Designing a minibinder against FeoA

How can a small protein grip a surface that mixes oily side chains, exposed backbone and charges of both signs? This site on FeoA, from Rhodospirillum rubrum, spreads all three across helices, strands and loops. Burying nonpolar surface is generally favorable, but polar groups that lose their water need new partners.

The target sequence is: MPQLSPLSAPSTAADLPRILALSRLPEGHRAVVARIRAERDLAQKLADLGLRTGCEIRVIKGSDGGPLVVGLGDGRVGLGPEMAQAILVSPLRTP

The starting binder, 89 residues long, is: MKYKVKIIGFGLDKKQKLEIVSLIEKYPEITVTAKRKRIGGRPYYIFTLYFKNPDITEEEAEEIVFKIFKEINKNFKNLIKGILFNFFN

The two are predicted to dock like this:
């Protein structure tokens, strides 16, 4: 029954695509950044915050009128919805 | 500064940039600067937020930034493409 979002019910990495937009990664999941579809200057600003290809992130707080918040090392980065769609991630298998 | 906060807005014109600055300036805890960038003729703005109190706690700083983000998102959601902030260096 597709009355819910395609990824809303199951919360395991096994049910997620190999690559998806960060905006579609459920809260609590970890992933590796695979690609950032951003202009060079913006991609550099993201990298200055530690958000670059190959880095591990975890969704701490899904969007709820506020930013999508990801954990990145010891820090947190909030992302607006357009940027969260521009960042492609590969979900990590979770214990 | 202990906390570094940048808000990045795409698709904004100059009037909208000024409105965002005015919105952020309503918060007396914050000094804001705005810097315009262009890539291939497409403008965007970087708003850098500085906390006046260097001893502000993480919880206080996060609360203020989330309120600002919610106000910006509420008033400019069709025009704001991305928002970035980092609470730690």
């Amino acid at each position: 029954m597709p009355q819910l979002s395609p990824l809303s019910a199951p919360s395991t990495a096994a049910d997620l695509p190999r690559i998806l937009a960060l905006s579609r990664l459920p809260e609590g999941h970890r992933a590796v950044v695979a690609r950032i579809r951003a202009e060079r200057d913006l991609a550099q600003k993201l990298a200055d915050l530690g958000l670059r290809t190959g880095c591990e992130i975890r969704v701490i707080k899904g969007s709820d009128g506020g930013p999508l918040v990801v954990g990145l090392g010891d820090g947190r980065v909030g992302l607006g919805p357009e940027m969260a769609q521009a960042i492609l991630v590969s979900p990590l298998r979770t214990p | 500064m202990k906390y570094k906060v940048k808000i990045i807005g795409f698709g904004l014109d100059k009037k909208q940039k000024l409105e965002i600055v005015s919105l952020i300036e309503k918060y007396p805890e914050i000094t804001v600067t705005a810097k315009r960038k262009r890539i291939g003729g497409r403008p965007y703005y970087i708003f850098t937020l500085y906390f006046k109190n260097p001893d502000i706690t993480e919880e206080e700083a996060e609360e203020i930034v989330f309120k600002i983000f919610k106000e910006i998102n509420k008033n400019f959601k069709n025009l704001i493409k991305g928002i970035l902030f980092n609470f730690f260096n």

All structures and binding effects here come from evaluating computer-modelled interfaces, not from measurement. Every edit is to the binder, and residues belong to the binder unless labelled as the target's. Each candidate is made from and compared with the parent, the best design so far.

Can I order isoleucine 39 to valine with phenylalanine 88 to alanine without worrying about losing binding?

Prediction: Yes, binding should hold steady, and the parent stays. Ile39, on the second strand, rests against target Asp41, while Phe88, on the fourth, has no consistent partner. Both side chains shrink, but the candidate's placement is too uncertain to assign new contacts.

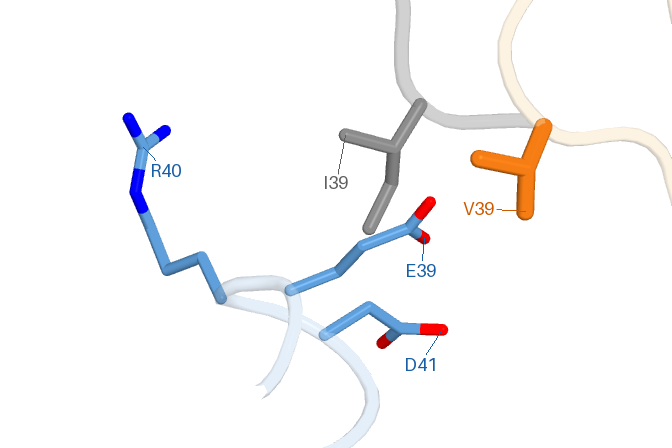
Isoleucine 39 to valine near target Glu39, Arg40 and Asp41, with the old side chain gray, the new one orange and the target's residues blue. Only one of the repeated predictions is pictured each time, with dashes for its possible hydrogen bonds; some don't hold up in repeat predictions, and the text doesn't count them.

Is binding better after phenylalanine 88 to threonine alone?

Prediction: Not better; about unchanged, so the edit is not kept. Again the model gives no reliable placement. Since Phe88 has no regular contact, its ring is probably dispensable here.

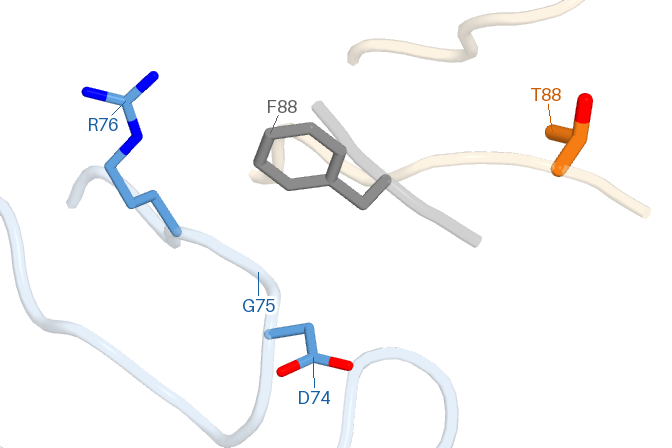
Phenylalanine 88 to threonine, overlaid on the parent's pose near target Asp74, Gly75 and Arg76.

Where does phenylalanine 10 to leucine with phenylalanine 69 to leucine land relative to the parent?

Prediction: Below it. Phe10, in a loop, lies against target Leu42, and Phe69, on the second helix, covers target Gly66 and Pro67. Flat rings suit glycine and proline surfaces, and leucine may cover them less well. With paired edits and an uncertain pose, neither can be singled out.

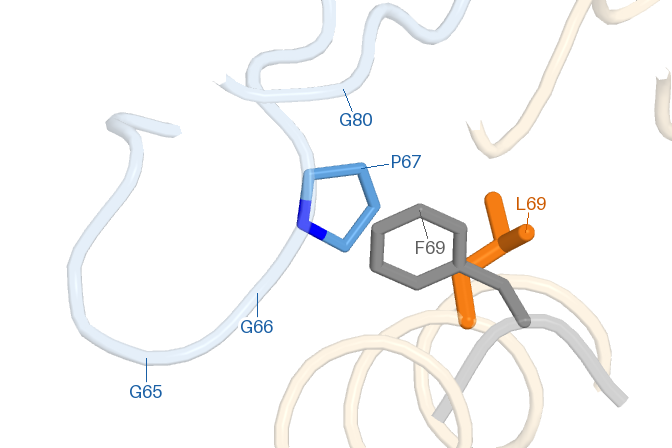
Phenylalanine 69 to leucine near target Gly65, Gly66, Pro67 and Gly80.

How do phenylalanine 10 to histidine, arginine 42 to asparagine, tyrosine 44 to phenylalanine and glutamate 58 to lysine together alter the interaction?

Prediction: They leave it about the same, and none is carried forward. The edits remove the charges behind salt bridges from third-strand Arg42 to target Glu39 and from helical Glu58 to target Arg76. They also alter Phe10 and Tyr44, which only grazes target Asp41 and Leu42. The candidate cannot be placed reliably, and the old contacts do not explain this tolerance.

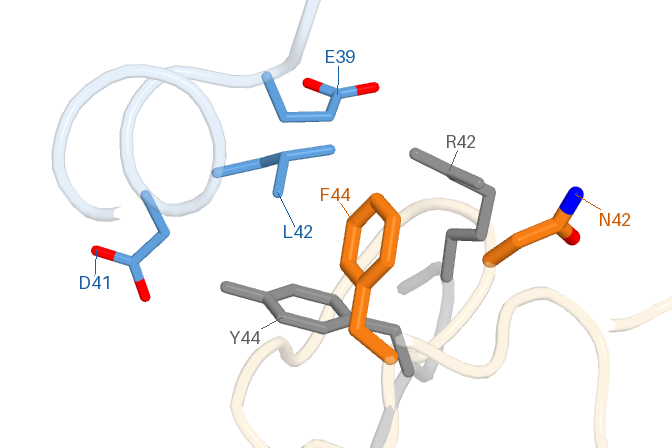
Tyrosine 44 to phenylalanine and arginine 42 to asparagine, overlaid on the parent's pose near target Glu39, Asp41 and Leu42.

Are isoleucine 39 to leucine, arginine 42 to proline, phenylalanine 66 to methionine and phenylalanine 88 to tyrosine together expected to increase affinity?

Prediction: No; a decrease is expected. Helical Phe66 gives up the ring that sits on target Pro67 and Val69, and proline removes both a charge and a backbone hydrogen-bond donor from a strand. Either could hurt, but there is no trustworthy pose and no edit is isolated.

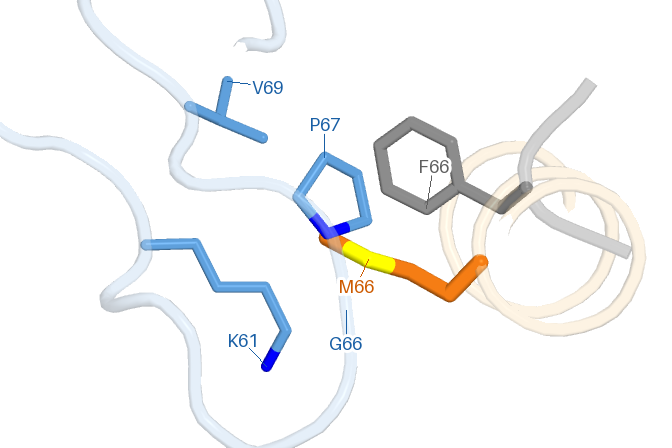
Phenylalanine 66 to methionine near target Lys61, Gly66, Pro67 and Val69.

Glutamate 62 to aspartate: keep or toss, binding-wise?

Prediction: Keep; binding improves, and this becomes the parent. On the second helix, Asp62 preserves glutamate's salt bridge to target Arg76 and adds contact with target Ile60. Glu63 now pairs with target Lys61, Phe66 reaches target Gly62 and Phe69 reaches target Gly78, although Lys70 leaves target Gly66. The shorter acid may let the helix seat more closely.

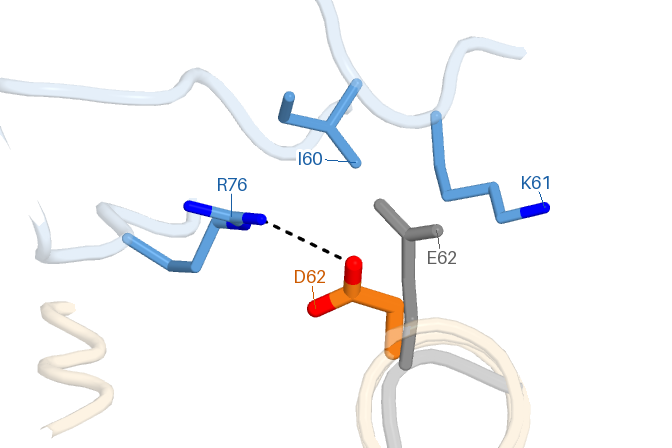
Glutamate 62 to aspartate near target Ile60, Lys61 and Arg76.

Can I order phenylalanine 10 to glutamate, phenylalanine 69 to alanine, leucine 84 to phenylalanine and phenylalanine 85 to glutamate together without risking binding?

Prediction: No, binding likely drops. Alanine cannot replace Phe69's spread across target Pro67, Gly78 and Leu79. Phe10 and Leu84 touch the target only lightly, while fourth-strand Phe85 bonds through its backbone to target Arg76. Trading nonpolar rings for charges may add to the cost, but the new pose is uncertain and the causes cannot be separated.

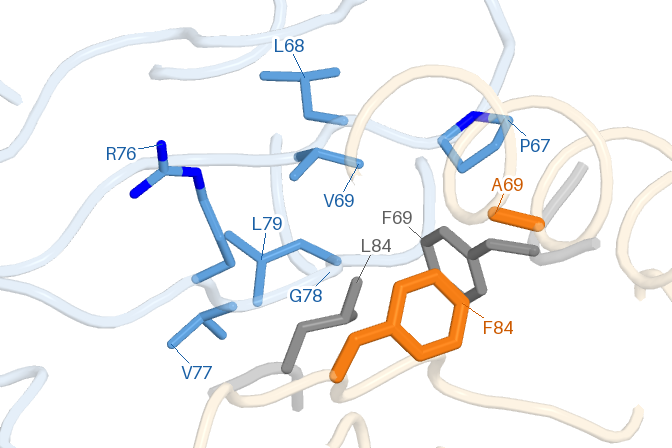
Leucine 84 to phenylalanine and phenylalanine 69 to alanine near target Pro67, Val69, Arg76, Gly78 and Leu79.

Is binding better after glycine 41 to lysine, arginine 42 to leucine, isoleucine 80 to lysine and isoleucine 83 to phenylalanine?

Prediction: Better, yes, and all four enter the parent. Loop positions 41 and 80 previously lacked stable contacts. Now Lys41 makes a backbone hydrogen bond to target Asp41, while Lys80 lies against target Pro81 and Glu82 and bonds backbone to backbone with target Glu82 and Met83. Leu42 trades the salt bridge for packing against target Asp41 and Leu42. On the fourth strand, Phe83 meets target Leu46, Leu49 and Leu79, whereas isoleucine only brushed target Val77 and Gly78.

Gly82 and Leu84 also gain backbone bonds to target Gly80 and Gly78, respectively, though the recent contacts with target Ile60, Lys61 and Gly62 lapse. Better strand pairing and nonpolar burial plausibly explain the gain, which belongs to the group.

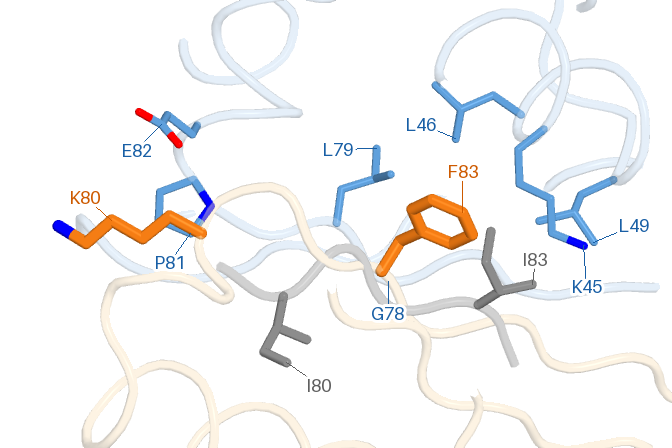
Isoleucine 83 to phenylalanine and isoleucine 80 to lysine near target Leu46, Leu49, Leu79, Pro81 and Glu82.

Where does lysine 81 to methionine with phenylalanine 85 to tryptophan land relative to the parent?

Prediction: Far below it. Loop residue 81 moves from target Glu82 to target Leu42 and Met83. Phe85 sits against target Leu49 and Val77, but tryptophan only skims target Val69 and Arg76 through Gly78. Gly82's backbone bond disappears, as do contacts from Phe69 to target Leu79 and Phe83 to target Leu49. The larger ring may fit poorly, and the lost charge may matter too.

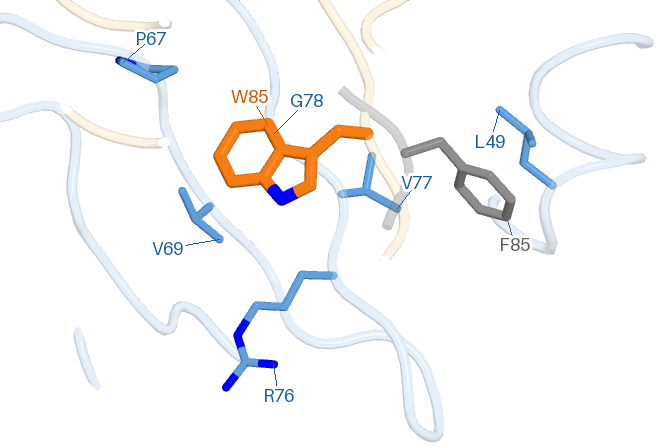
Phenylalanine 85 to tryptophan near target Leu49, Val69, Arg76, Val77 and Gly78.

How does phenylalanine 87 to proline alter the interaction?

Prediction: The interaction is diminished. Phe87 makes only glancing contact with target Gly75, and proline keeps no stable contact. Ile39 leaves target Asp41, although Glu63 regains target Lys61. Since so little direct contact is lost, proline may instead be distorting the fourth strand.

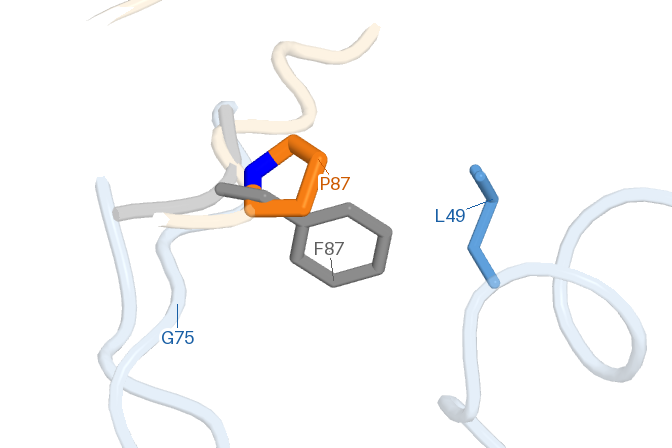
Phenylalanine 87 to proline near target Leu49 and Gly75.

Is isoleucine 39 to valine with phenylalanine 88 to isoleucine expected to increase affinity?

Prediction: Yes, an increase is expected, and both are carried forward. Val39 keeps isoleucine's contacts with target Gln44 and Lys45 but drops target Asp41. Ile88 gives up the ring's contact with target Arg76. The binder shifts, bringing Phe10 against target Lys45 and Met83 and Glu58 against target Arg76, while Phe69 leaves target Gly78 and Leu79 and Asn73 leaves target Pro67. The benefit may come from this repositioning. A similar pair was neutral in the starting design, so context probably matters.

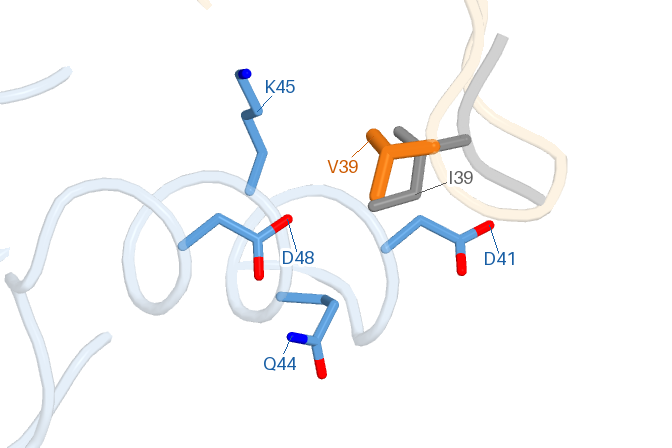
Isoleucine 39 to valine near target Asp41, Gln44, Lys45 and Asp48.

Leucine 84 to alanine: keep or toss, binding-wise?

Prediction: Keep; binding improves greatly, giving a new parent. Leucine touches target Leu46 and Met83, and alanine retains only target Met83. Yet Phe69 recovers target Gly78 and Leu79, and Asp62 packs against target Arg76, at the price of contacts with target Gly65 and Gly66. A small side chain here probably relieves crowding and lets the surrounding interface settle.

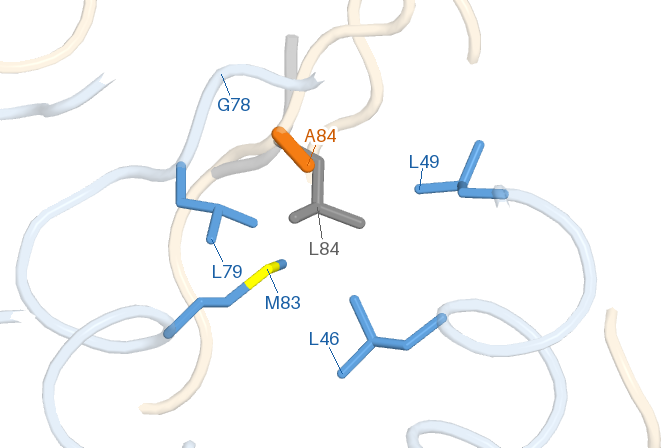
Leucine 84 to alanine near target Leu46, Leu49, Gly78, Leu79 and Met83.

Can I order glutamate 58 to asparagine, leucine 79 to isoleucine, alanine 84 to leucine and phenylalanine 85 to tryptophan together without risking binding?

Prediction: No, binding likely drops sharply. Asn58 loses the salt bridge to target Arg76, and Asp62 stops packing there. In the loop, Ile79 loses leucine's backbone hydrogen bond to target Glu82. Leu84 adds contact with target Leu49, and Trp85 adds target Arg76 while retaining target Val69 and Gly78. Restoring bulk at 84 reverses a favorable edit, making it a likely contributor, though not necessarily the only one.

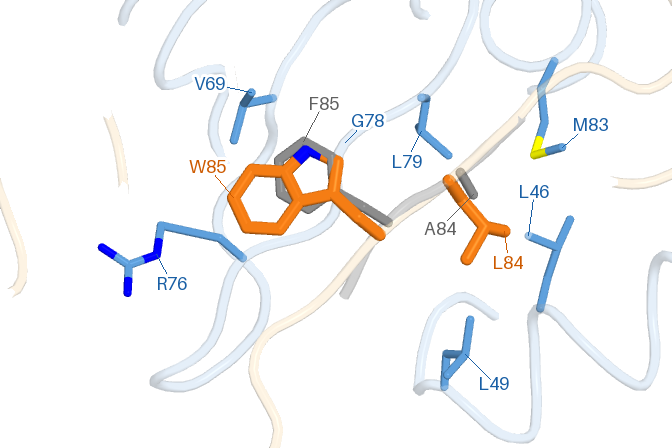
Phenylalanine 85 to tryptophan and alanine 84 to leucine near target Leu49, Val69, Arg76, Gly78 and Met83.

Is binding better after phenylalanine 85 to histidine?

Prediction: No, it is much worse. Histidine keeps the backbone pairing with target Gly78 and adds a hydrogen bond there, but loses target Val69. Phe10 leaves target Lys45 and Met83, and Val39 leaves target Gln44, despite helix gains at target Lys61 and Gly62. Alongside the glutamate and tryptophan candidates, this suggests the position needs a nonpolar ring of moderate size.

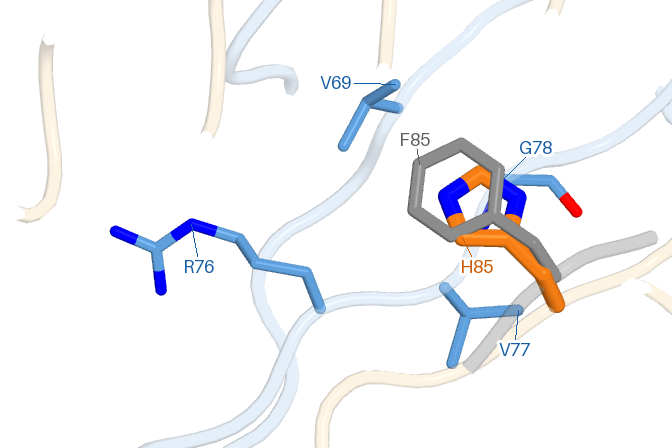
Phenylalanine 85 to histidine near target Val69, Arg76, Val77 and Gly78.

Where does lysine 81 to leucine land relative to the parent?

Prediction: Far below it. Lys81 now lies against target Glu39 and Leu42, and leucine keeps only the latter. Lysine offers a nonpolar stem and a positive tip, which may suit this boundary between oily and acidic surface even without a salt bridge. Methionine, tried earlier, also lacks that tip.

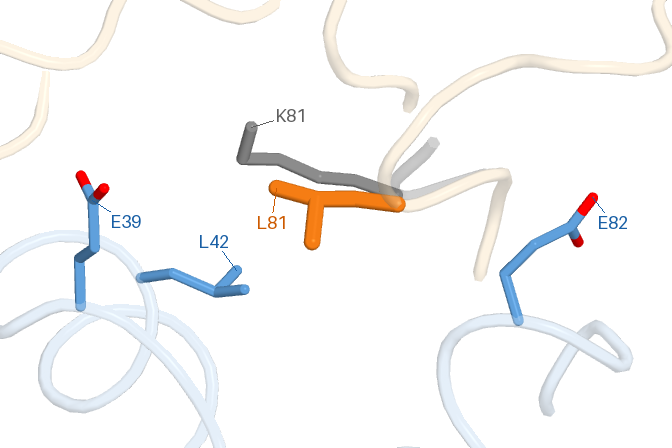
Lysine 81 to leucine near target Glu39, Leu42 and Glu82.

How does lysine 81 to leucine with phenylalanine 87 to proline alter the interaction?

Prediction: The interaction is greatly diminished. Leu81 exchanges lysine's contacts for a backbone bond to target Gly80. Pro87 touches target Asp74 but loses phenylalanine's packing and backbone bond with target Arg76. Phe83's backbone partner switches from target Gly80 to Gly78, and Ala84 leaves target Met83, suggesting that the strand slips out of register. Each edit has also been unfavorable alone.

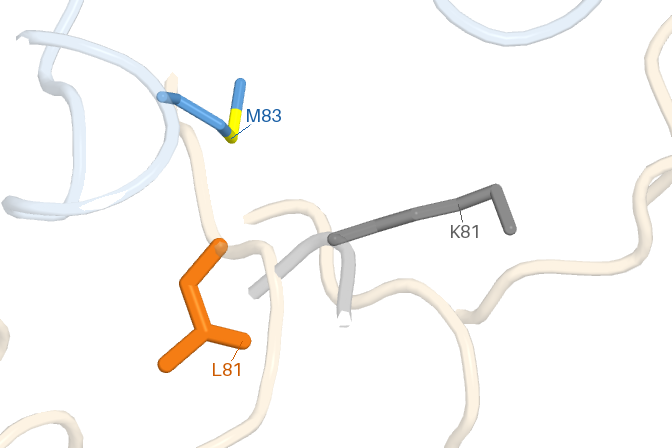
Lysine 81 to leucine near target Met83.

Is lysine 80 to leucine expected to increase affinity?

Prediction: No; a large decrease is expected. Lys80 now only grazes target Glu82, and leucine has no lasting contact. Phe10 loses target Met83 and Val39 loses target Gln44 and Lys45, while Glu63 gains target Lys61 and Asn73 gains target Pro81. The local contacts do not explain so large a drop. Lysine may help through longer-range attraction or by favoring the loop's shape.

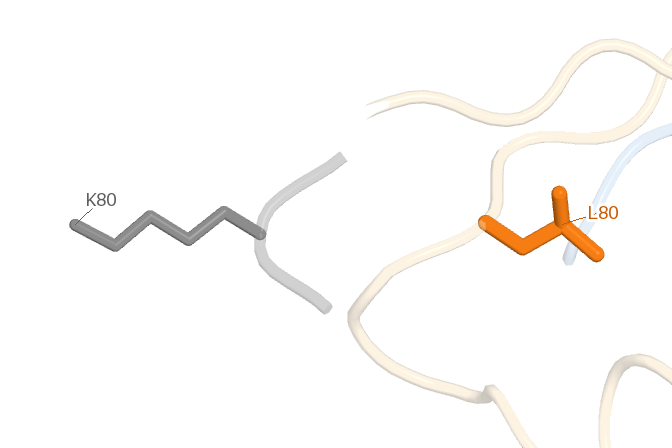
Lysine 80 to leucine, with no target residue close enough to be drawn.

The best design overall is the parent formed by leucine 84 to alanine. It also carries Val39, Lys41, Leu42, Asp62, Lys80, Phe83 and Ile88. Its modelled interface is confident, and it is predicted to bind far better than the start.

Its sequence is: MKYKVKIIGFGLDKKQKLEIVSLIEKYPEITVTAKRKRVGKLPYYIFTLYFKNPDITEEEADEIVFKIFKEINKNFKNLKKGFAFNFIN

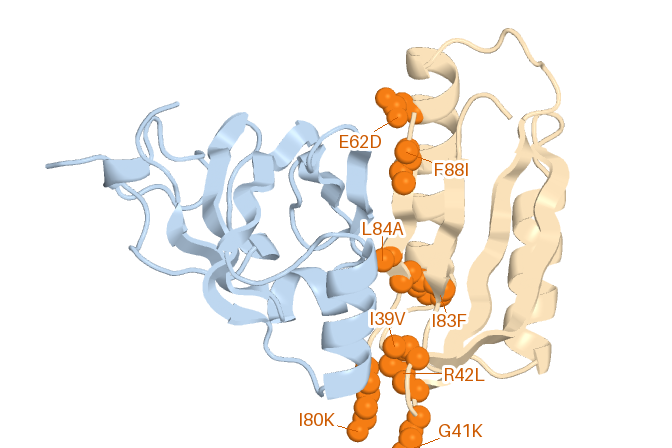
The final complex, with the target pale blue, the binder pale orange and side chains that differ from the start as orange spheres.

What does this target want from a binder? The predictions favor a strand whose backbone pairs with target Gly80, Gly78 and Arg76 through Phe83, Phe85 and Phe87. The clearest side-chain preferences are a small residue at 84, phenylalanine at 85 against target Val69 and Gly78, lysines at 80 and 81 near the target's acids, and the short acid Asp62, which joins Glu58 at target Arg76.

With support only from grouped edits, they also favor the rings of Phe66 and Phe69 over target Pro67, and nonpolar Phe10, Val39 and Leu42 against the target helix spanning Asp41 to Lys45. They disfavor bulk at 84, larger or more polar residues at 85, proline at 87, and oily replacements for the lysines at 80 and 81.